The target was a bacterial HPt domain-containing protein.

Target sequence: MASLSSEPRITAPALDRPIDLVHLSRVAFGDRALEREVLGLFMRQSAIQLDRLKGARTAQTFGVAAHTLKGSALGIGAQHVAIIAAEAEALAGQHDTAEAFEVLARLEARVAESHLYISQLLAGGH

Starting binder: MPEEDKELYDFFLEIFRRILRYIRRNGFSEEQKEQVLELYELAQPFLKDIFKENPDLKEAFEAIYRAVF

All structures and binding effects described here were computed, not measured.

The first mutant carried p.Phe46Glu in binder helix 2, where the ring had rested against target Gly71 and Leu74, with a backbone hydrogen bond to His67. Computed binding went down sharply. The binder shifted and the glutamate found no lasting partner, suggesting that the ring helped seat this design.

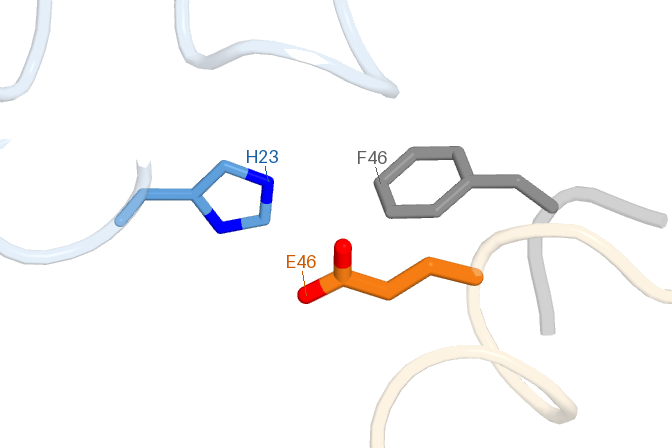
Binder p.Phe46Glu near target His23, with the old binder overlaid on the new pose (old side chain gray, new orange, target residues blue). Dashes in these pictures mark polar contacts in a single prediction; the discussion ignores those that don't recur across predictions.

In helix 1, p.Ile19Lys replaced an isoleucine that touched target Phe29. Computed binding went far down, and no reliable pose emerged. A charged side chain probably suited that aromatic loop residue poorly.

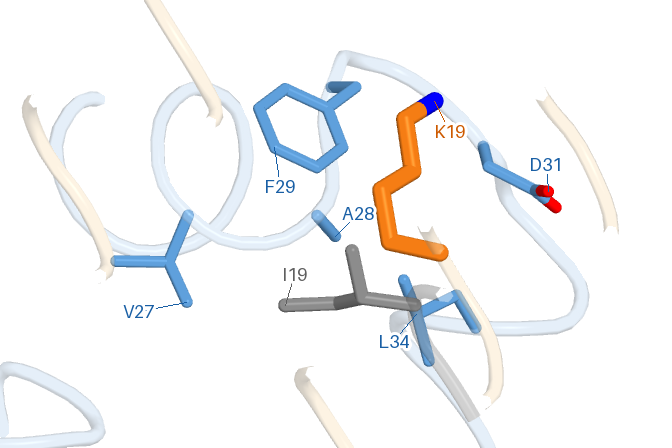
Binder p.Ile19Lys beside target Val27, Phe29 and Leu34.

The next mutant paired p.Arg18Lys, at the salt bridge to target Glu37, with p.Phe46Asn, at the contact with target Gly71 and Leu74. Together they sent computed binding down steeply. The docking was uncertain, and neither substitution could be blamed alone.

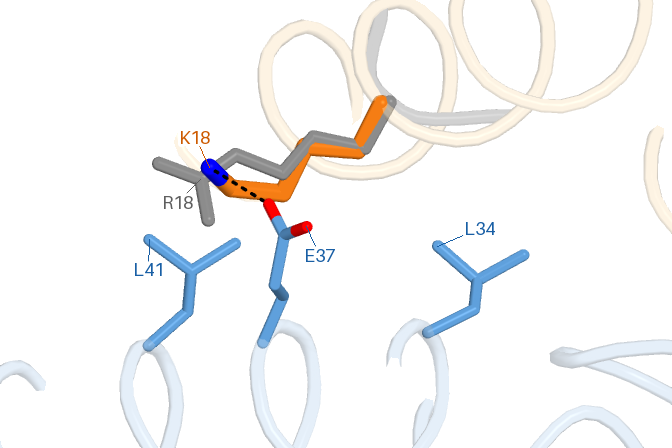
Binder p.Arg18Lys with target Leu34, Glu37 and Leu41.

With p.Leu42Asn, the change fell on a helix 2 leucine that only grazed target His23, Leu74 and Gly75. Computed binding went down a long way. The asparagine held no steady contact, and binder Phe46 lost target Gly71, so the leucine may have supported neighboring packing.

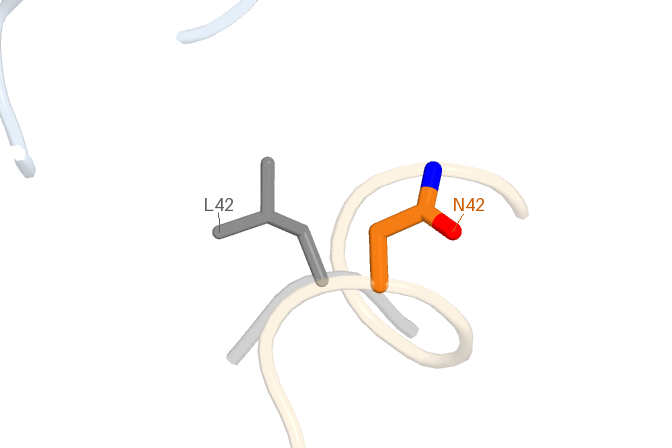
Binder p.Leu42Asn, with the old binder overlaid on the new pose.

The substitution p.Ile15Phe altered the helix 1 residue lying against target Val38. Computed binding went down markedly, leaving no dependable pose. The ring may have been too bulky for the space.

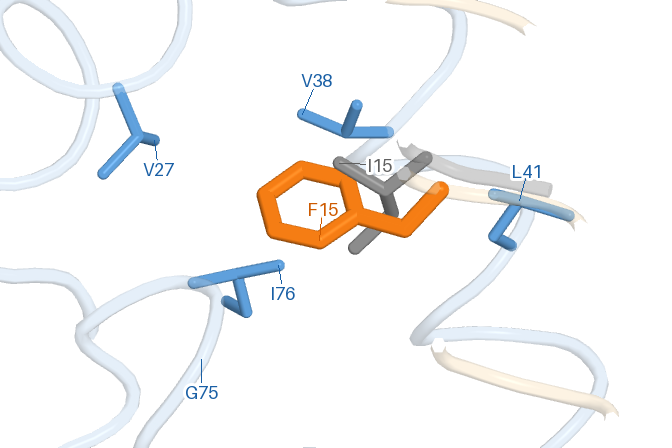
Binder p.Ile15Phe among target Val27, Val38, Leu41 and Ile76.

One turn away, p.Phe11Met replaced a ring nestled among target Leu41, Phe42, Gln45, Ser72 and Ile76. This took computed binding far down. The binder could not be placed with confidence; flexible methionine presumably filled the largely nonpolar pocket less well.

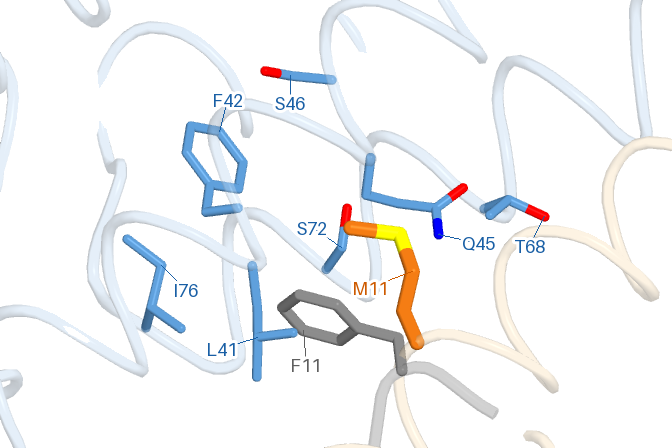
Binder p.Phe11Met, overlaid on the earlier pose, with target Leu41, Phe42 and Ile76.

Another mutant combined p.Phe11Leu in that pocket with p.Leu39Ile, at the helix 2 contact with target Val27. Computed binding went down heavily, with no trustworthy pose. Both substitutions preserved hydrophobicity, which hinted that shape mattered at one or both sites.

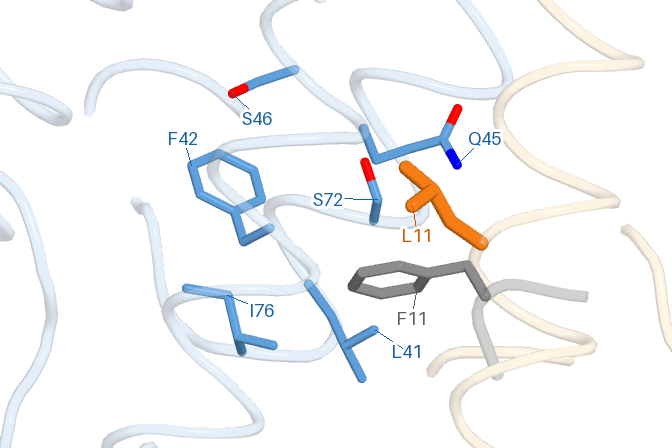
Binder p.Phe11Leu, overlaid on the earlier pose, with target Phe42, Ser72 and Ile76.

The pair p.Phe11Tyr and p.Leu42Tyr changed the pocket ring and the leucine skimming target His23, Leu74 and Gly75. Computed binding went down by a wide margin. Binder Tyr11 kept most of the pocket but lost target Ile76, while binder Tyr42 merely brushed target His23. Burying a hydroxyl may have been costly, though the two effects were not separated.

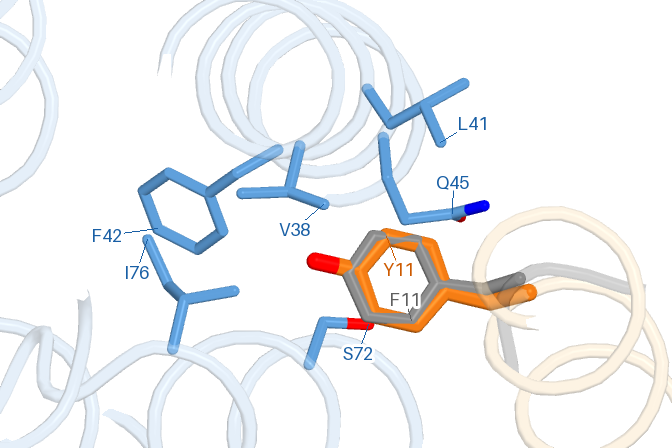
Binder p.Phe11Tyr among target Leu41, Phe42, Gln45, Ser72 and Ile76.

The pocket substitution p.Phe11Met returned alongside p.Gln35Met, where the glutamine had leaned on target Arg26 and Phe29. Again computed binding went far down and the pose was unresolved. Methionine at binder position 11 had already done as much alone.

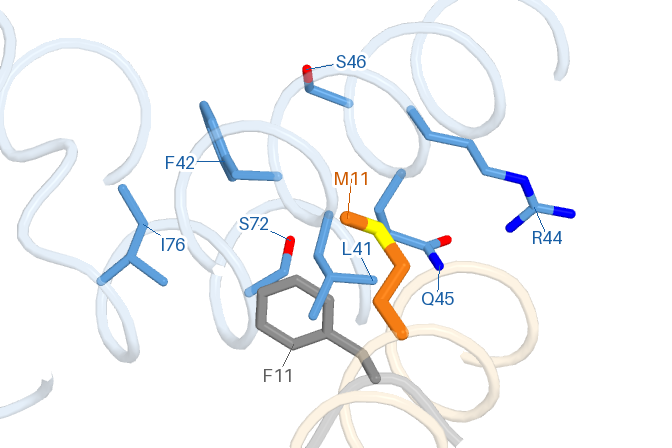
Binder p.Phe11Met, overlaid on the earlier pose, near target Phe42, Gln45 and Ser72.

Near the start of helix 1, p.Asp5Glu lengthened an aspartate that scarcely reached target Val64. Computed binding went up, and this mutant replaced the starting design as the parent sequence. The glutamate lay against Val64 and hydrogen-bonded to target Gln60, probably because the extra methylene gave it reach. Binder Glu7 also switched its hydrogen bond from target Gln45 to Gln49.

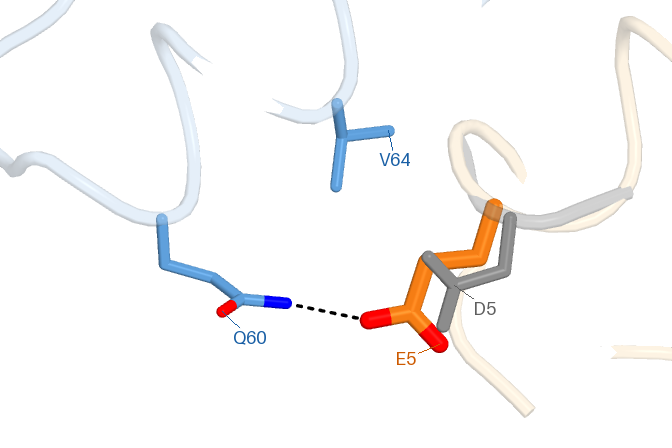
Binder p.Asp5Glu with target Gln60 and Val64.

On that background, p.Glu7Asp shortened the residue bonded to target Gln49 and salt-bridged to Arg52, while p.Phe11Met replaced the pocket ring. Computed binding went down severely. No convincing pose was found, and the methionine could have explained the loss without any help from the aspartate.

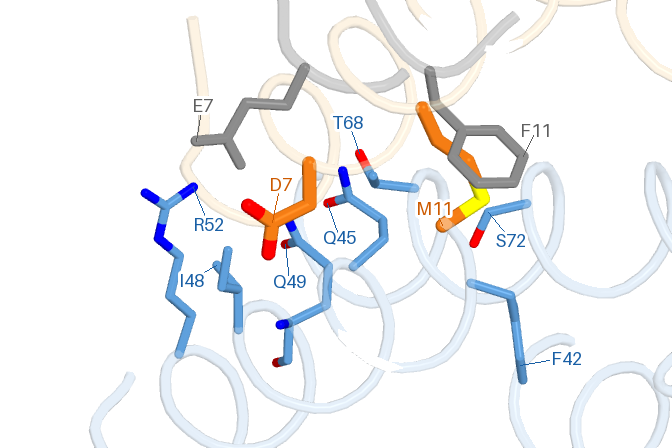
Binder p.Phe11Met and p.Glu7Asp, overlaid on the earlier pose, with target Phe42, Gln49 and Arg52.

Further along helix 1, p.Glu14Ser and p.Arg18His changed residues that both touched target Leu41, the arginine also pairing with target Glu37. Computed binding went down greatly. The serine retained Leu41, and the histidine met target Leu34 and hydrogen-bonded to Glu37. Losing the salt bridge was a plausible cause, although packing was also lost elsewhere, including at target Val64 and Ser72.

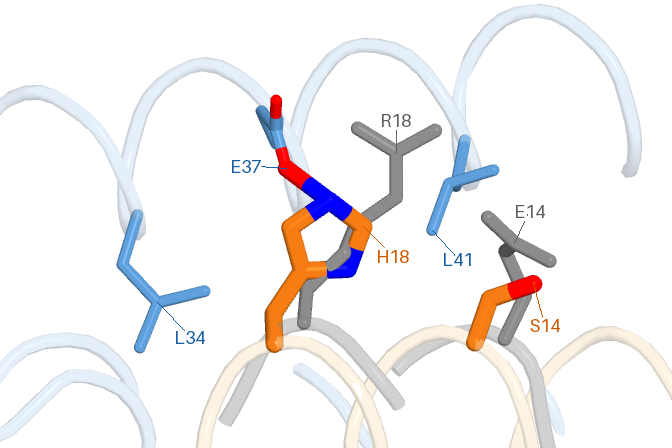
Binder p.Arg18His and p.Glu14Ser facing target Leu34, Glu37 and Leu41.

In helix 2, p.Glu31Tyr replaced a residue glancing off target Arg26, and p.Gln32Glu one resting on target Phe29. The pair drove computed binding far down. The tyrosine only brushed Phe29, and the new glutamate had no stable contact, perhaps because a charge was unwelcome beside that ring.

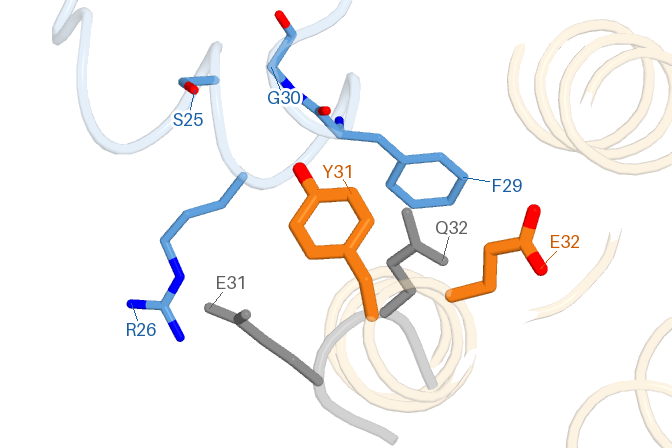
Binder p.Gln32Glu and p.Glu31Tyr near target Arg26 and Phe29.

Next came p.Phe11His in the pocket by target Phe42, with p.Ile15Val opposite target Val38. Computed binding went down sharply, without a credible pose. A more polar ring and a shorter aliphatic side chain probably left this hydrophobic surface poorly covered.

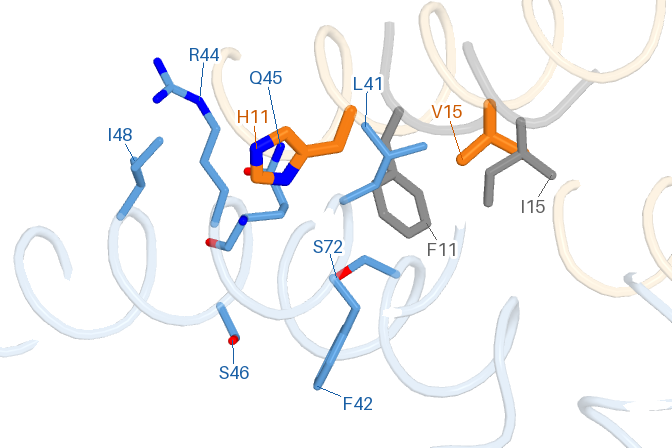
Binder p.Phe11His and p.Ile15Val, overlaid on the earlier pose, with target Leu41, Phe42 and Gln45.

The substitutions p.Phe12Met and p.Phe46Gly replaced the rings over target Gly75 and over target Lys70, Gly71 and Leu74, respectively. Down went computed binding, and steeply, with the docking left uncertain. Target glycines expose flat patches that rings can cover, and a new glycine may also have loosened binder helix 2.

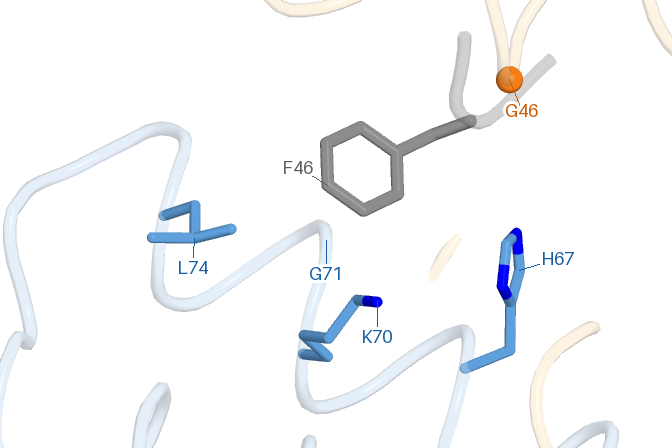
Binder p.Phe46Gly, overlaid on the earlier pose, with target His67, Lys70, Gly71 and Leu74.

A further mutant joined p.Tyr9Phe, at a position without a regular target partner, to p.Gln35Ala, at the contact with target Arg26 and Phe29. Computed binding went down, though less than in the earlier losses. The phenylalanine remained unengaged, while the alanine kept Arg26 but lost Phe29, which may have accounted for the decline.

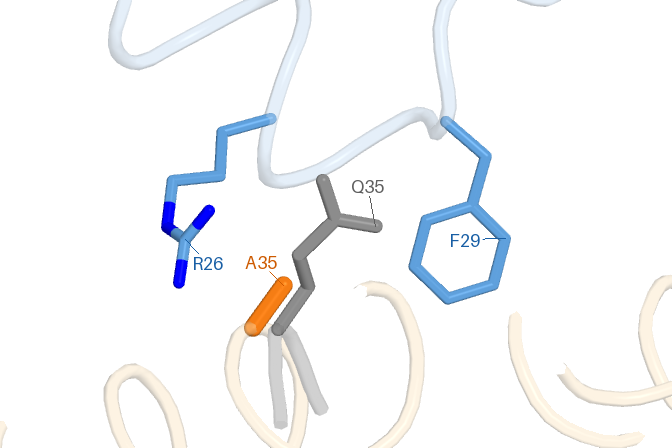
Binder p.Gln35Ala beside target Arg26 and Phe29.

With p.Glu5Phe and p.Glu38Asp, the changes fell on the glutamate meeting target Gln60 and Val64 and the one salt-bridged to target Arg26. Computed binding went a long way down. The phenylalanine touched target Val64 and His67 but gave up the hydrogen bond, and the shorter aspartate no longer held Arg26. Either polar loss could have mattered.

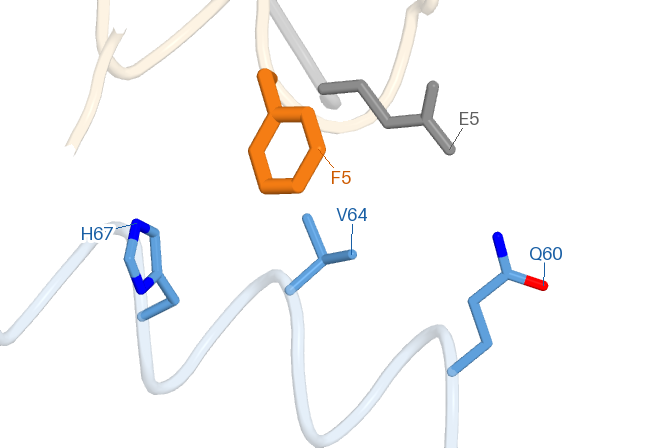
Binder p.Glu5Phe with target Gln60, Val64 and His67.

The combination of p.Phe11Leu and p.Arg18Val altered both the pocket ring and the arginine engaging target Glu37 and Leu41. It brought computed binding down heavily. No pose was reliable, but a less well filled pocket and a missing positive charge were both plausible reasons.

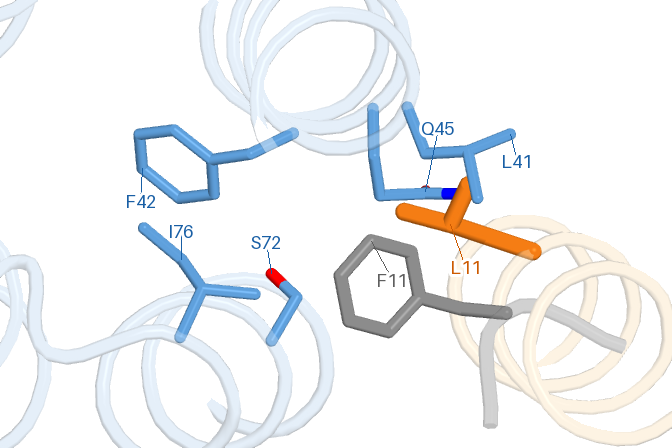
Binder p.Phe11Leu, overlaid on the earlier pose, among target Leu41, Phe42 and Ile76.

Then p.Glu7Ala replaced the partner of target Gln49 and Arg52, while p.Phe46Glu replaced the ring on target Lys70, Gly71 and Leu74. Computed binding went up, making this mutant the parent sequence. The alanine only skimmed target Gln45, Gln49 and Thr68. Binder Glu46 formed a salt bridge with target Lys70, keeping the Leu74 contact and the backbone hydrogen bond to His67. Since p.Phe46Glu alone had been strongly unfavorable in the starting design, its effect apparently depended on binder Ala7, Glu5 or both, which may have let the binder settle within reach of the lysine. The contacts did not explain why giving up those of binder Glu7 was tolerated.

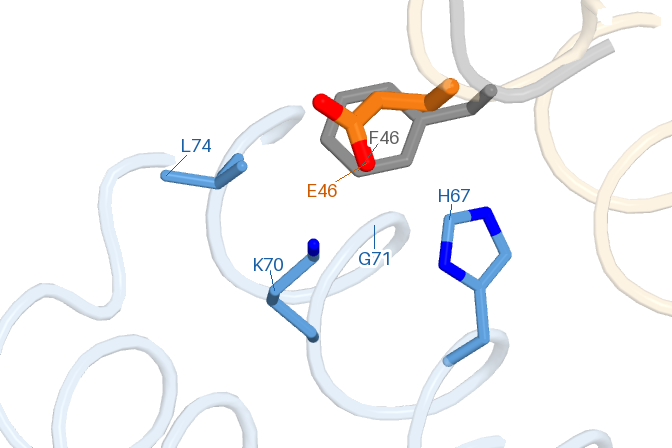
Binder p.Phe46Glu with target His67, Lys70, Gly71 and Leu74.

That mutant, carrying p.Asp5Glu, p.Glu7Ala and p.Phe46Glu, was the best overall, with a confidently modelled interface and computed binding far above the start.

Final binder: MPEEEKALYDFFLEIFRRILRYIRRNGFSEEQKEQVLELYELAQPELKDIFKENPDLKEAFEAIYRAVF

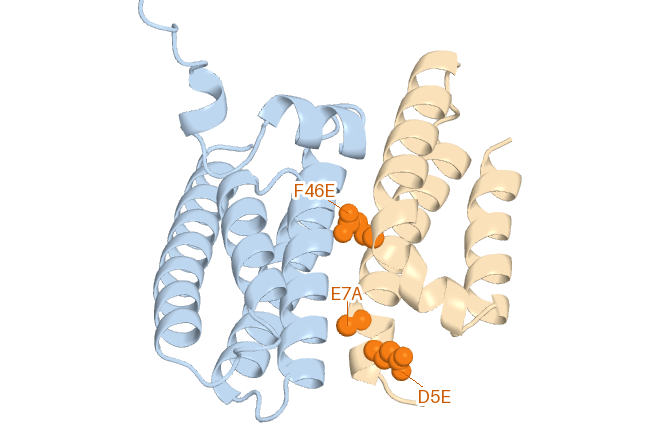
The whole final complex, with the target pale blue, the binder pale orange and side chains that differ from the start as orange spheres.

For this target, the predictions favored a closely fitted hydrophobic core: binder Phe11 in the pocket around target Phe42 and Ile76, binder Ile15 on target Val38, and binder Ile19 on target Phe29. Every mutant that altered one of these fared much worse. Binder Leu8 and Phe12 covered target Gly71 and Gly75, while binder Tyr22, Ile23, Gln32, Gln35 and Val36 gave target Phe29 an uncharged surround, though none of these was tested alone. At binder position 42, leucine was preferred to asparagine despite its light contact.

Around that core, the predictions favored long side chains with complementary partners: binder Arg18 for target Glu37, binder Glu38 for target Arg26, and binder Glu5 near target Gln60 and Val64, although the Glu5 contacts were not evident in the final model. Binder Glu46, facing target Lys70, was favored only alongside Ala7 and Glu5; otherwise phenylalanine did better there. The changes to avoid, by these predictions, were replacing the pocket phenylalanine, adding bulk at binder position 15, placing charge against target Phe29, and probably shortening the partners of target Glu37 and Arg26.